Designing a minibinder against integration host factor subunit beta

The target is the beta subunit of integration host factor, a bacterial DNA-bending protein, from Candidatus Hydrogenedentes. The site runs mostly over strands and loops, where many arginines and lysines lie among small nonpolar patches.

Target sequence: MTKRDLVIKVAERLGFTQNMVGDVVQATLDTVTDCLAKGHRLEIRNFGVFEVKKRDARIGRNPRTGQEVAIGEKRVATFKPGKALKEYVEGAGPRPTFDDQQTES

Starting design, a helical minibinder of 93 residues: SIKEYLEILAGILEKLEEGLEALIDLVQEGKISEKTAEKAINYLEKAMEVLENKFEIVEDEYDAYDDEYDKELDALENRMENFKEDLALYYQQ

This is the structural model for those sequences.
Amino acid sequence: MTKRDLVIKVAERLGFTQNMVGDVVQATLDTVTDCLAKGHRLEIRNFGVFEVKKRDARIGRNPRTGQEVAIGEKRVATFKPGKALKEYVEGAGPRPTFDDQQTES
Amino acid sequence: SIKEYLEILAGILEKLEEGLEALIDLVQEGKISEKTAEKAINYLEKAMEVLENKFEIVEDEYDAYDDEYDKELDALENRMENFKEDLALYYQQ
Repeated sequence: MTKRDLVIKVAERLGFTQNMVGDVVQATLDTVTDCLAKGHRLEIRNFGVFEVKKRDARIGRNPRTGQEVAIGEKRVATFKPGKALKEYVEGAGPRPTFDDQQTES
Repeated sequence: SIKEYLEILAGILEKLEEGLEALIDLVQEGKISEKTAEKAINYLEKAMEVLENKFEIVEDEYDAYDDEYDKELDALENRMENFKEDLALYYQQ
């Protein structure tokens, strides 16, 4: 399934045009991208967590020569699925709701 | 428990780290042949592959909203990646 397929399915579900949904989906992805580029964490209850894992710069040593080598900082974007999503995918739980993170119900 | 399993994996990684440091010291002292050093590197790479497979099992059972072990998982994963980067330096020009 591609982004285009996702837009088509959402447009059918909501009764909106594909262009309108395409704009919303693009803006959503852009916002997630900007959040992660700033190193911020995005949590969606029952769906999962998008976050950036930062690996600090350090000094390694080349095992062949024993010489010190500078190893640069790295940033890795990650997605960690939530429990409810994993359970539903495995057929072990109900379809989760991906509602407001501030709501407990 | 996940905590006990993480401690076991961390202990294995510590021994691999010590092995690599000992190898580097022998290389710097001129006490090891290039052929023997290459065999030691290949052994460490294979042992690290086994450790990665075990860590993946733990990571698959981890709940993203249960942050009790999040820092321990992240710390161990970072040490494993550092070790892999150190091994990879062996092939650097």

All structures and outcomes here are computed from a structural model, so the effects are plausible predictions that no measurement has verified. Each step edits the baseline, the best binder so far.

Q: What does arginine in place of Asp67, in a binder loop, do?

A: Predicted binding is weaker, and the baseline stays. Asp67 has no stable contact with the target, and the variant cannot be placed reliably, so the contacts do not explain the loss.

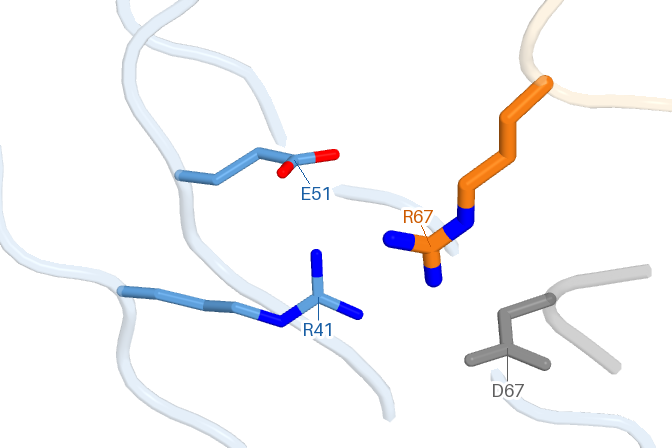
Arginine in place of Asp67, overlaid on the earlier pose near target Arg41 and Glu51, with the old side chain gray, the new one orange and target residues blue. These views use one predicted model apiece and draw its polar contacts as dashes; a bond that most other predictions lack is treated as absent in the text.

Q: What about glutamate in place of Asp25, in the first helix?

A: Predicted binding is stronger, and this becomes the baseline. Asp25 forms a salt bridge with target Arg61, whereas the longer Glu25 has no lasting partner. The contacts leave this gain unexplained.

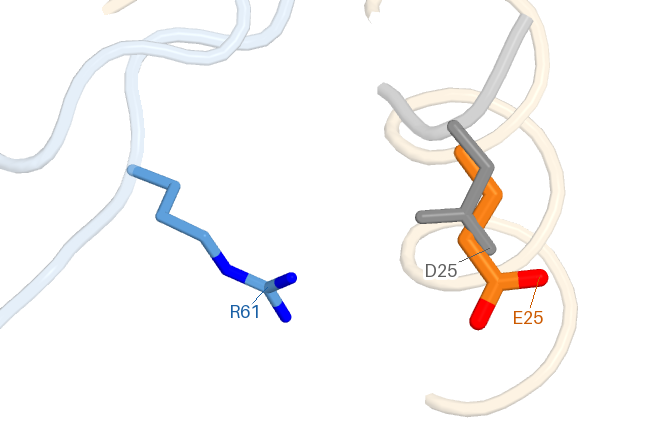
Glutamate in place of Asp25, with target Arg61.

Q: What follows from aspartate in place of Glu59, alanine in place of Asp70, phenylalanine in place of Tyr90 and asparagine in place of Gln92?

A: Predicted binding is about the same, so none is kept. Asp59 gains a salt bridge to target Lys80 while position 70 loses one, perhaps an even trade. Phe90 keeps tyrosine's contacts with target Pro63 and Arg64, suggesting that the hydroxyl matters little. Position 92 only grazes target Asn62 either way.

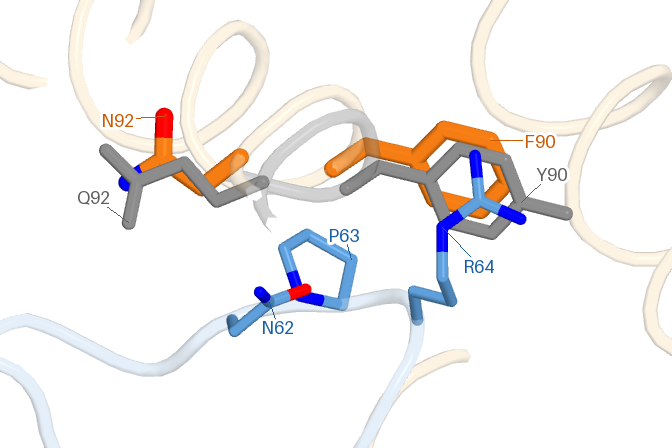
Phenylalanine in place of Tyr90 and asparagine in place of Gln92, with target Asn62, Pro63 and Arg64.

Q: How does the binder fare with glutamate in place of Leu23, in the first helix, and phenylalanine in place of Tyr65, in the loop?

A: Predicted binding is improved, and both edits are carried forward. Tyr65 hydrogen-bonds to the backbone of target Ile44; Phe65 instead lies against target Ile44, Arg45, Gly48 and Val49. A ring without a hydroxyl may settle better on this largely nonpolar patch. Glu23 also adds a contact with target Pro63, so neither edit can take sole credit.

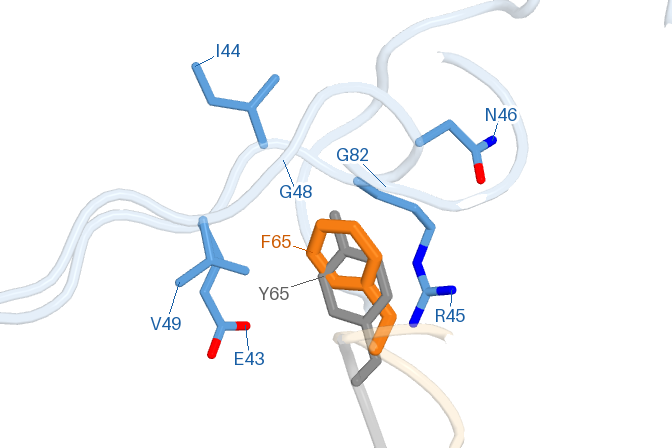
Phenylalanine in place of Tyr65, with target Ile44, Arg45, Gly48 and Val49.

Q: What happens with methionine in place of Glu61, in the second helix, and arginine in place of Asp67?

A: Predicted binding is essentially unchanged, and the baseline stands. Position 61 engages the target in neither form. Arg67 now pairs with target Glu43 but also rests against the positive target Arg41, and binder Asp70 loses its salt bridge to target Lys80. These effects may cancel.

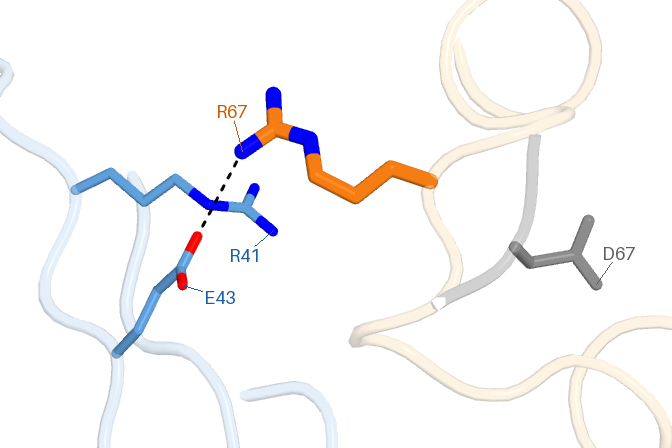
Arginine in place of Asp67, with the old binder overlaid on the new pose, near target Arg41 and Glu43.

Q: What comes of glutamine in place of Tyr5, isoleucine in place of Tyr62, proline in place of Ala64 and arginine in place of Asp67?

A: The step is computed to be favorable, and all four edits enter the baseline. Where Ala64 only brushes the target, Pro64 nestles against target Val49, Lys80, Pro81 and Gly82 and makes a backbone hydrogen bond to target Arg41. Proline restricts the backbone and may hold the loop in a fitting shape. Arg67 again meets target Arg41, while Gln5 and Ile62 have no persistent contacts. Salt bridges also shift elsewhere, so proline's role is an inference.

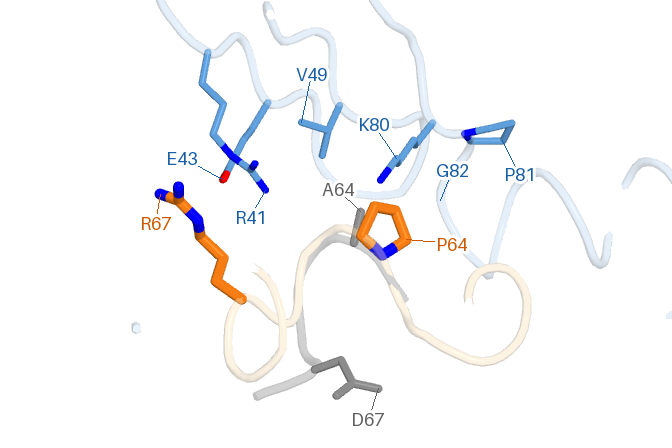
Proline in place of Ala64 and arginine in place of Asp67, with target Arg41, Val49, Lys80, Pro81 and Gly82.

Q: What about isoleucine in place of Glu23, tyrosine in place of Gln28, glutamine in place of Asn82 and glutamate in place of Asp86?

A: Predicted binding is much weaker, and the edits are dropped. Positions 23 and 28 let go of target Pro63 and Gly66. In the third helix, Gln82 lacks asparagine's side-chain hydrogen bonds to target Arg55 and Arg58, perhaps because it is too long, while Glu86 keeps the salt bridge to Arg58. Any of the losses could contribute.

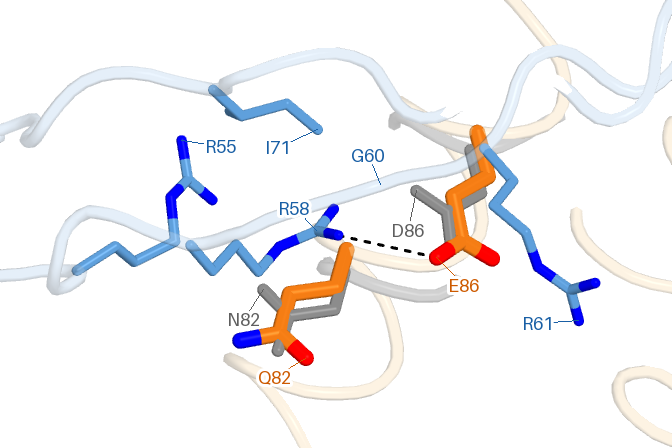
Glutamate in place of Asp86 and glutamine in place of Asn82, with target Arg55 and Arg58.

Q: What is the effect of leucine in place of Glu23, tyrosine in place of Glu34, and tryptophan in place of both Asp60 and Pro64?

A: The step is computed to be strongly unfavorable and is discarded. No reliable bound arrangement emerges, so the new contacts are unknown. Tryptophan cannot reproduce Asp60's salt bridge to target Lys86, and it may be too bulky where Pro64 sits.

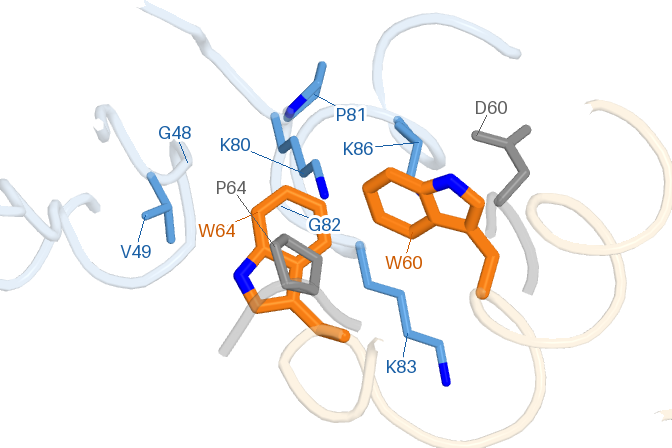
Tryptophan in place of Pro64 and Asp60, overlaid on the earlier pose near target Val49, Lys80, Pro81 and Lys86.

Q: What does aspartate in place of Glu59, in the second helix, do alone?

A: It leaves predicted binding about level and is not adopted. Either acid forms a salt bridge with target Lys80. Asp59 adds a backbone hydrogen bond to that lysine, but binder Glu23 loses contact with target Pro63.

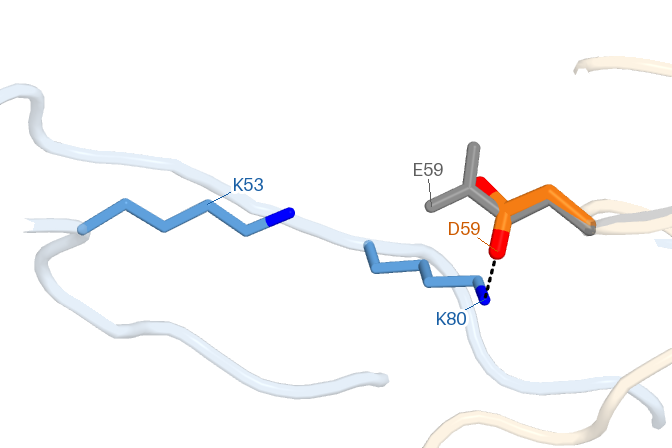
Aspartate in place of Glu59, with target Lys53 and Lys80.

Q: What about lysine in place of Gln28, in the first helix?

A: Predicted binding is effectively unchanged, and Gln28 stays. Lysine still touches target Gly66, but gives up the hydrogen bond to its backbone and brings a positive charge near target Arg61. Neither change appears costly.

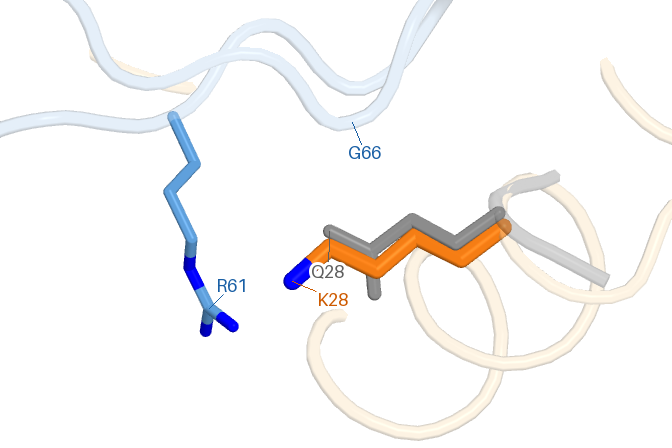
Lysine in place of Gln28, with target Arg61 and Gly66.

Q: What follows from isoleucine in place of Val27, aspartate in place of both Phe65 and Arg67, and phenylalanine in place of Tyr90?

A: Predicted binding is reduced, so the baseline holds. Asp65 hydrogen-bonds to the backbone of target Asn46, but loses most of the ring's packing and sits near the negative target Glu43, a plausible cost. Asp67 loses contact with target Arg41, position 27 shifts from target Thr65 to Arg64, and Phe90 preserves tyrosine's contacts.

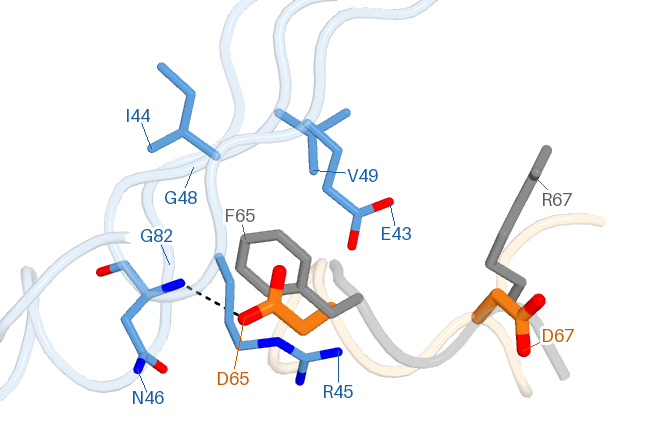
Aspartate in place of Phe65 and Arg67, with target Glu43, Arg45, Asn46 and Val49.

Q: How does the binder fare with methionine in place of Ile24, leucine in place of Glu34, and tyrosine in place of both Asp63 and Pro64?

A: Predicted binding is far weaker, and nothing is kept. The variant has no dependable placement on the target. In the baseline, Ile24 lies against target Arg61 and Pro63, while binder Glu34 and Asp63 make little or no contact. A large ring at binder position 64 is again a suspect, though the other edits cloud the case.

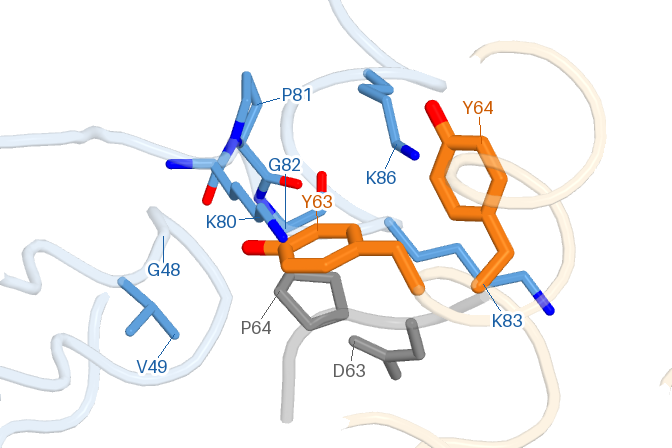
Tyrosine in place of Pro64 and Asp63, overlaid on the earlier pose near target Val49, Lys80, Pro81 and Lys83.

Q: What happens with alanine in place of Glu21, in the first helix?

A: The edit is computed to be roughly neutral, and Glu21 remains. Alanine removes a salt bridge to target Arg61, which suggests that this pair adds little, as is common for charges exposed to water.

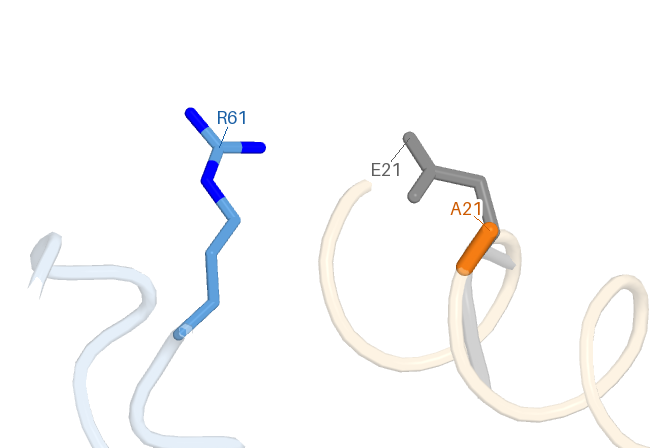
Alanine in place of Glu21, with target Arg61.

Q: What does aspartate in place of Asn78, in the third helix, do?

A: Predicted binding stays about the same, and the baseline is retained. A hydrogen bond to target Arg55 becomes a salt bridge, and the backbone hydrogen bond persists. That arginine already pairs with binder Glu85, so another acid may offer little.

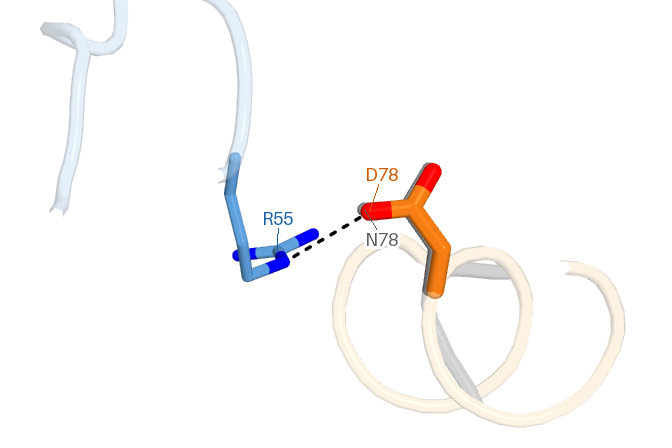
Aspartate in place of Asn78, with target Arg55.

Q: What comes of phenylalanine in place of Ile41, in the second helix, and tyrosine in place of Glu85, in the third?

A: Predicted binding is sharply reduced, and both edits are dropped. Tyr85 still touches target Ile71 but cannot make glutamate's salt bridges to target Arg55 and Arg58. Phe41 stays against target Pro63, yet binder Leu20 and Glu23 lose that proline, and binder Glu21 loses target Arg61. Both the missing charge and crowding by Phe41 may matter.

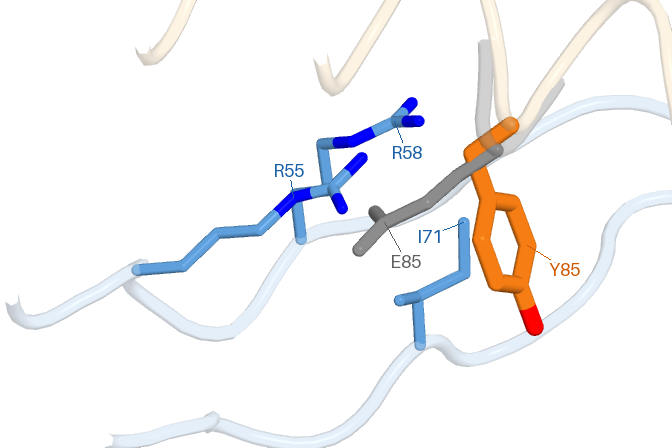
Tyrosine in place of Glu85, with target Arg55, Arg58 and Ile71.

Q: What about leucine in place of Phe65 and tryptophan in place of Glu85?

A: The pair is computed to be unfavorable and is set aside. The smaller Leu65 no longer reaches target Ile44, Gly48 or Gly82. Trp85 keeps contact with target Ile71 but forfeits the salt bridges, and binder Asn78 and Asn82 lose hydrogen bonds to target Arg55. Either edit could be responsible.

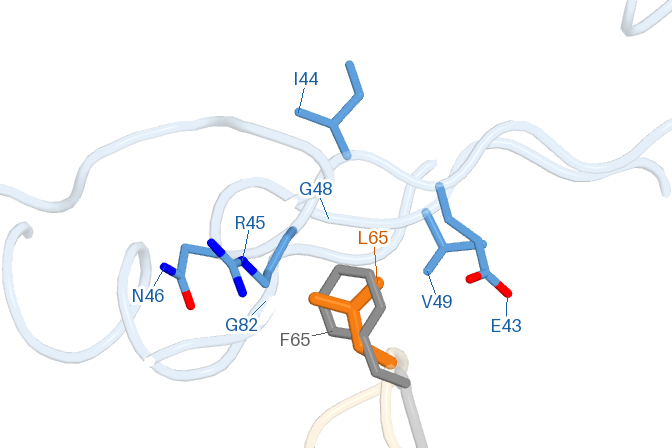
Leucine in place of Phe65, with target Glu43, Ile44, Arg45, Gly48, Val49 and Gly82.

Q: What is the effect of tyrosine in place of Leu20, aspartate in place of Glu77, valine in place of Glu85 and glutamate in place of Tyr90?

A: Predicted binding is weaker, and the baseline stays. Tyr20 adds a hydrogen bond to the backbone of target Arg61, and Asp77 keeps the salt bridge to target Lys53. However, Val85 cannot pair with target Arg55 and Arg58, and Glu90 gives up tyrosine's close fit against target Pro63 and Arg64. These losses probably outweigh the new bond.

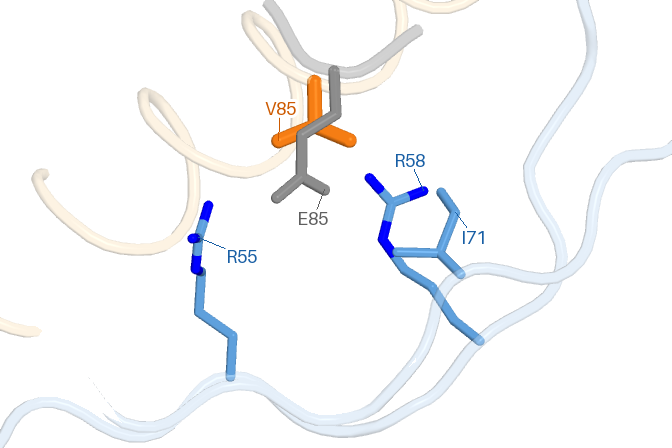
Valine in place of Glu85, with target Arg55, Arg58 and Ile71.

The best design is the baseline set in the sixth step, carrying Gln5, Glu23, Glu25, Ile62, Pro64, Phe65 and Arg67. Its predicted binding is much stronger than the starting design's, and its interface is modelled with moderate confidence.

Final sequence: SIKEQLEILAGILEKLEEGLEAEIELVQEGKISEKTAEKAINYLEKAMEVLENKFEIVEDEIDPFDREYDKELDALENRMENFKEDLALYYQQ

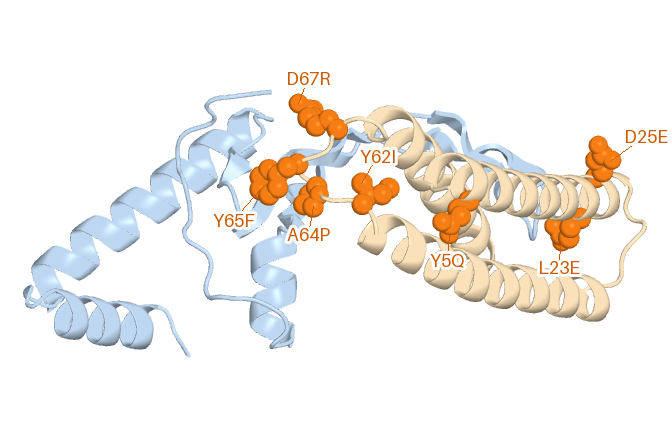
The final complex, with the target pale blue, the binder pale orange and side chains that differ from the start as orange spheres.

Against this target, the predictions favor a binder loop with compact proline at 64 and a nonpolar aromatic ring at 65, covering the patch around target Val49. They also favor a third helix that meets target Arg55 and Arg58 with glutamate at 85, a short amide at 82 and an acid at 86. Binder Leu20, Ile24, Ile41, Leu89 and a ring at 90 supply packing around target Pro63. These preferences come mostly from combined edits, so each remains an inference.

Single edits at binder positions 21, 28, 59 and 78 leave predicted binding about level, suggesting some freedom there. The predictions argue against bulky rings at 64, an acid or a smaller side chain at 65, and trading the charge at 85 for an uncharged side chain.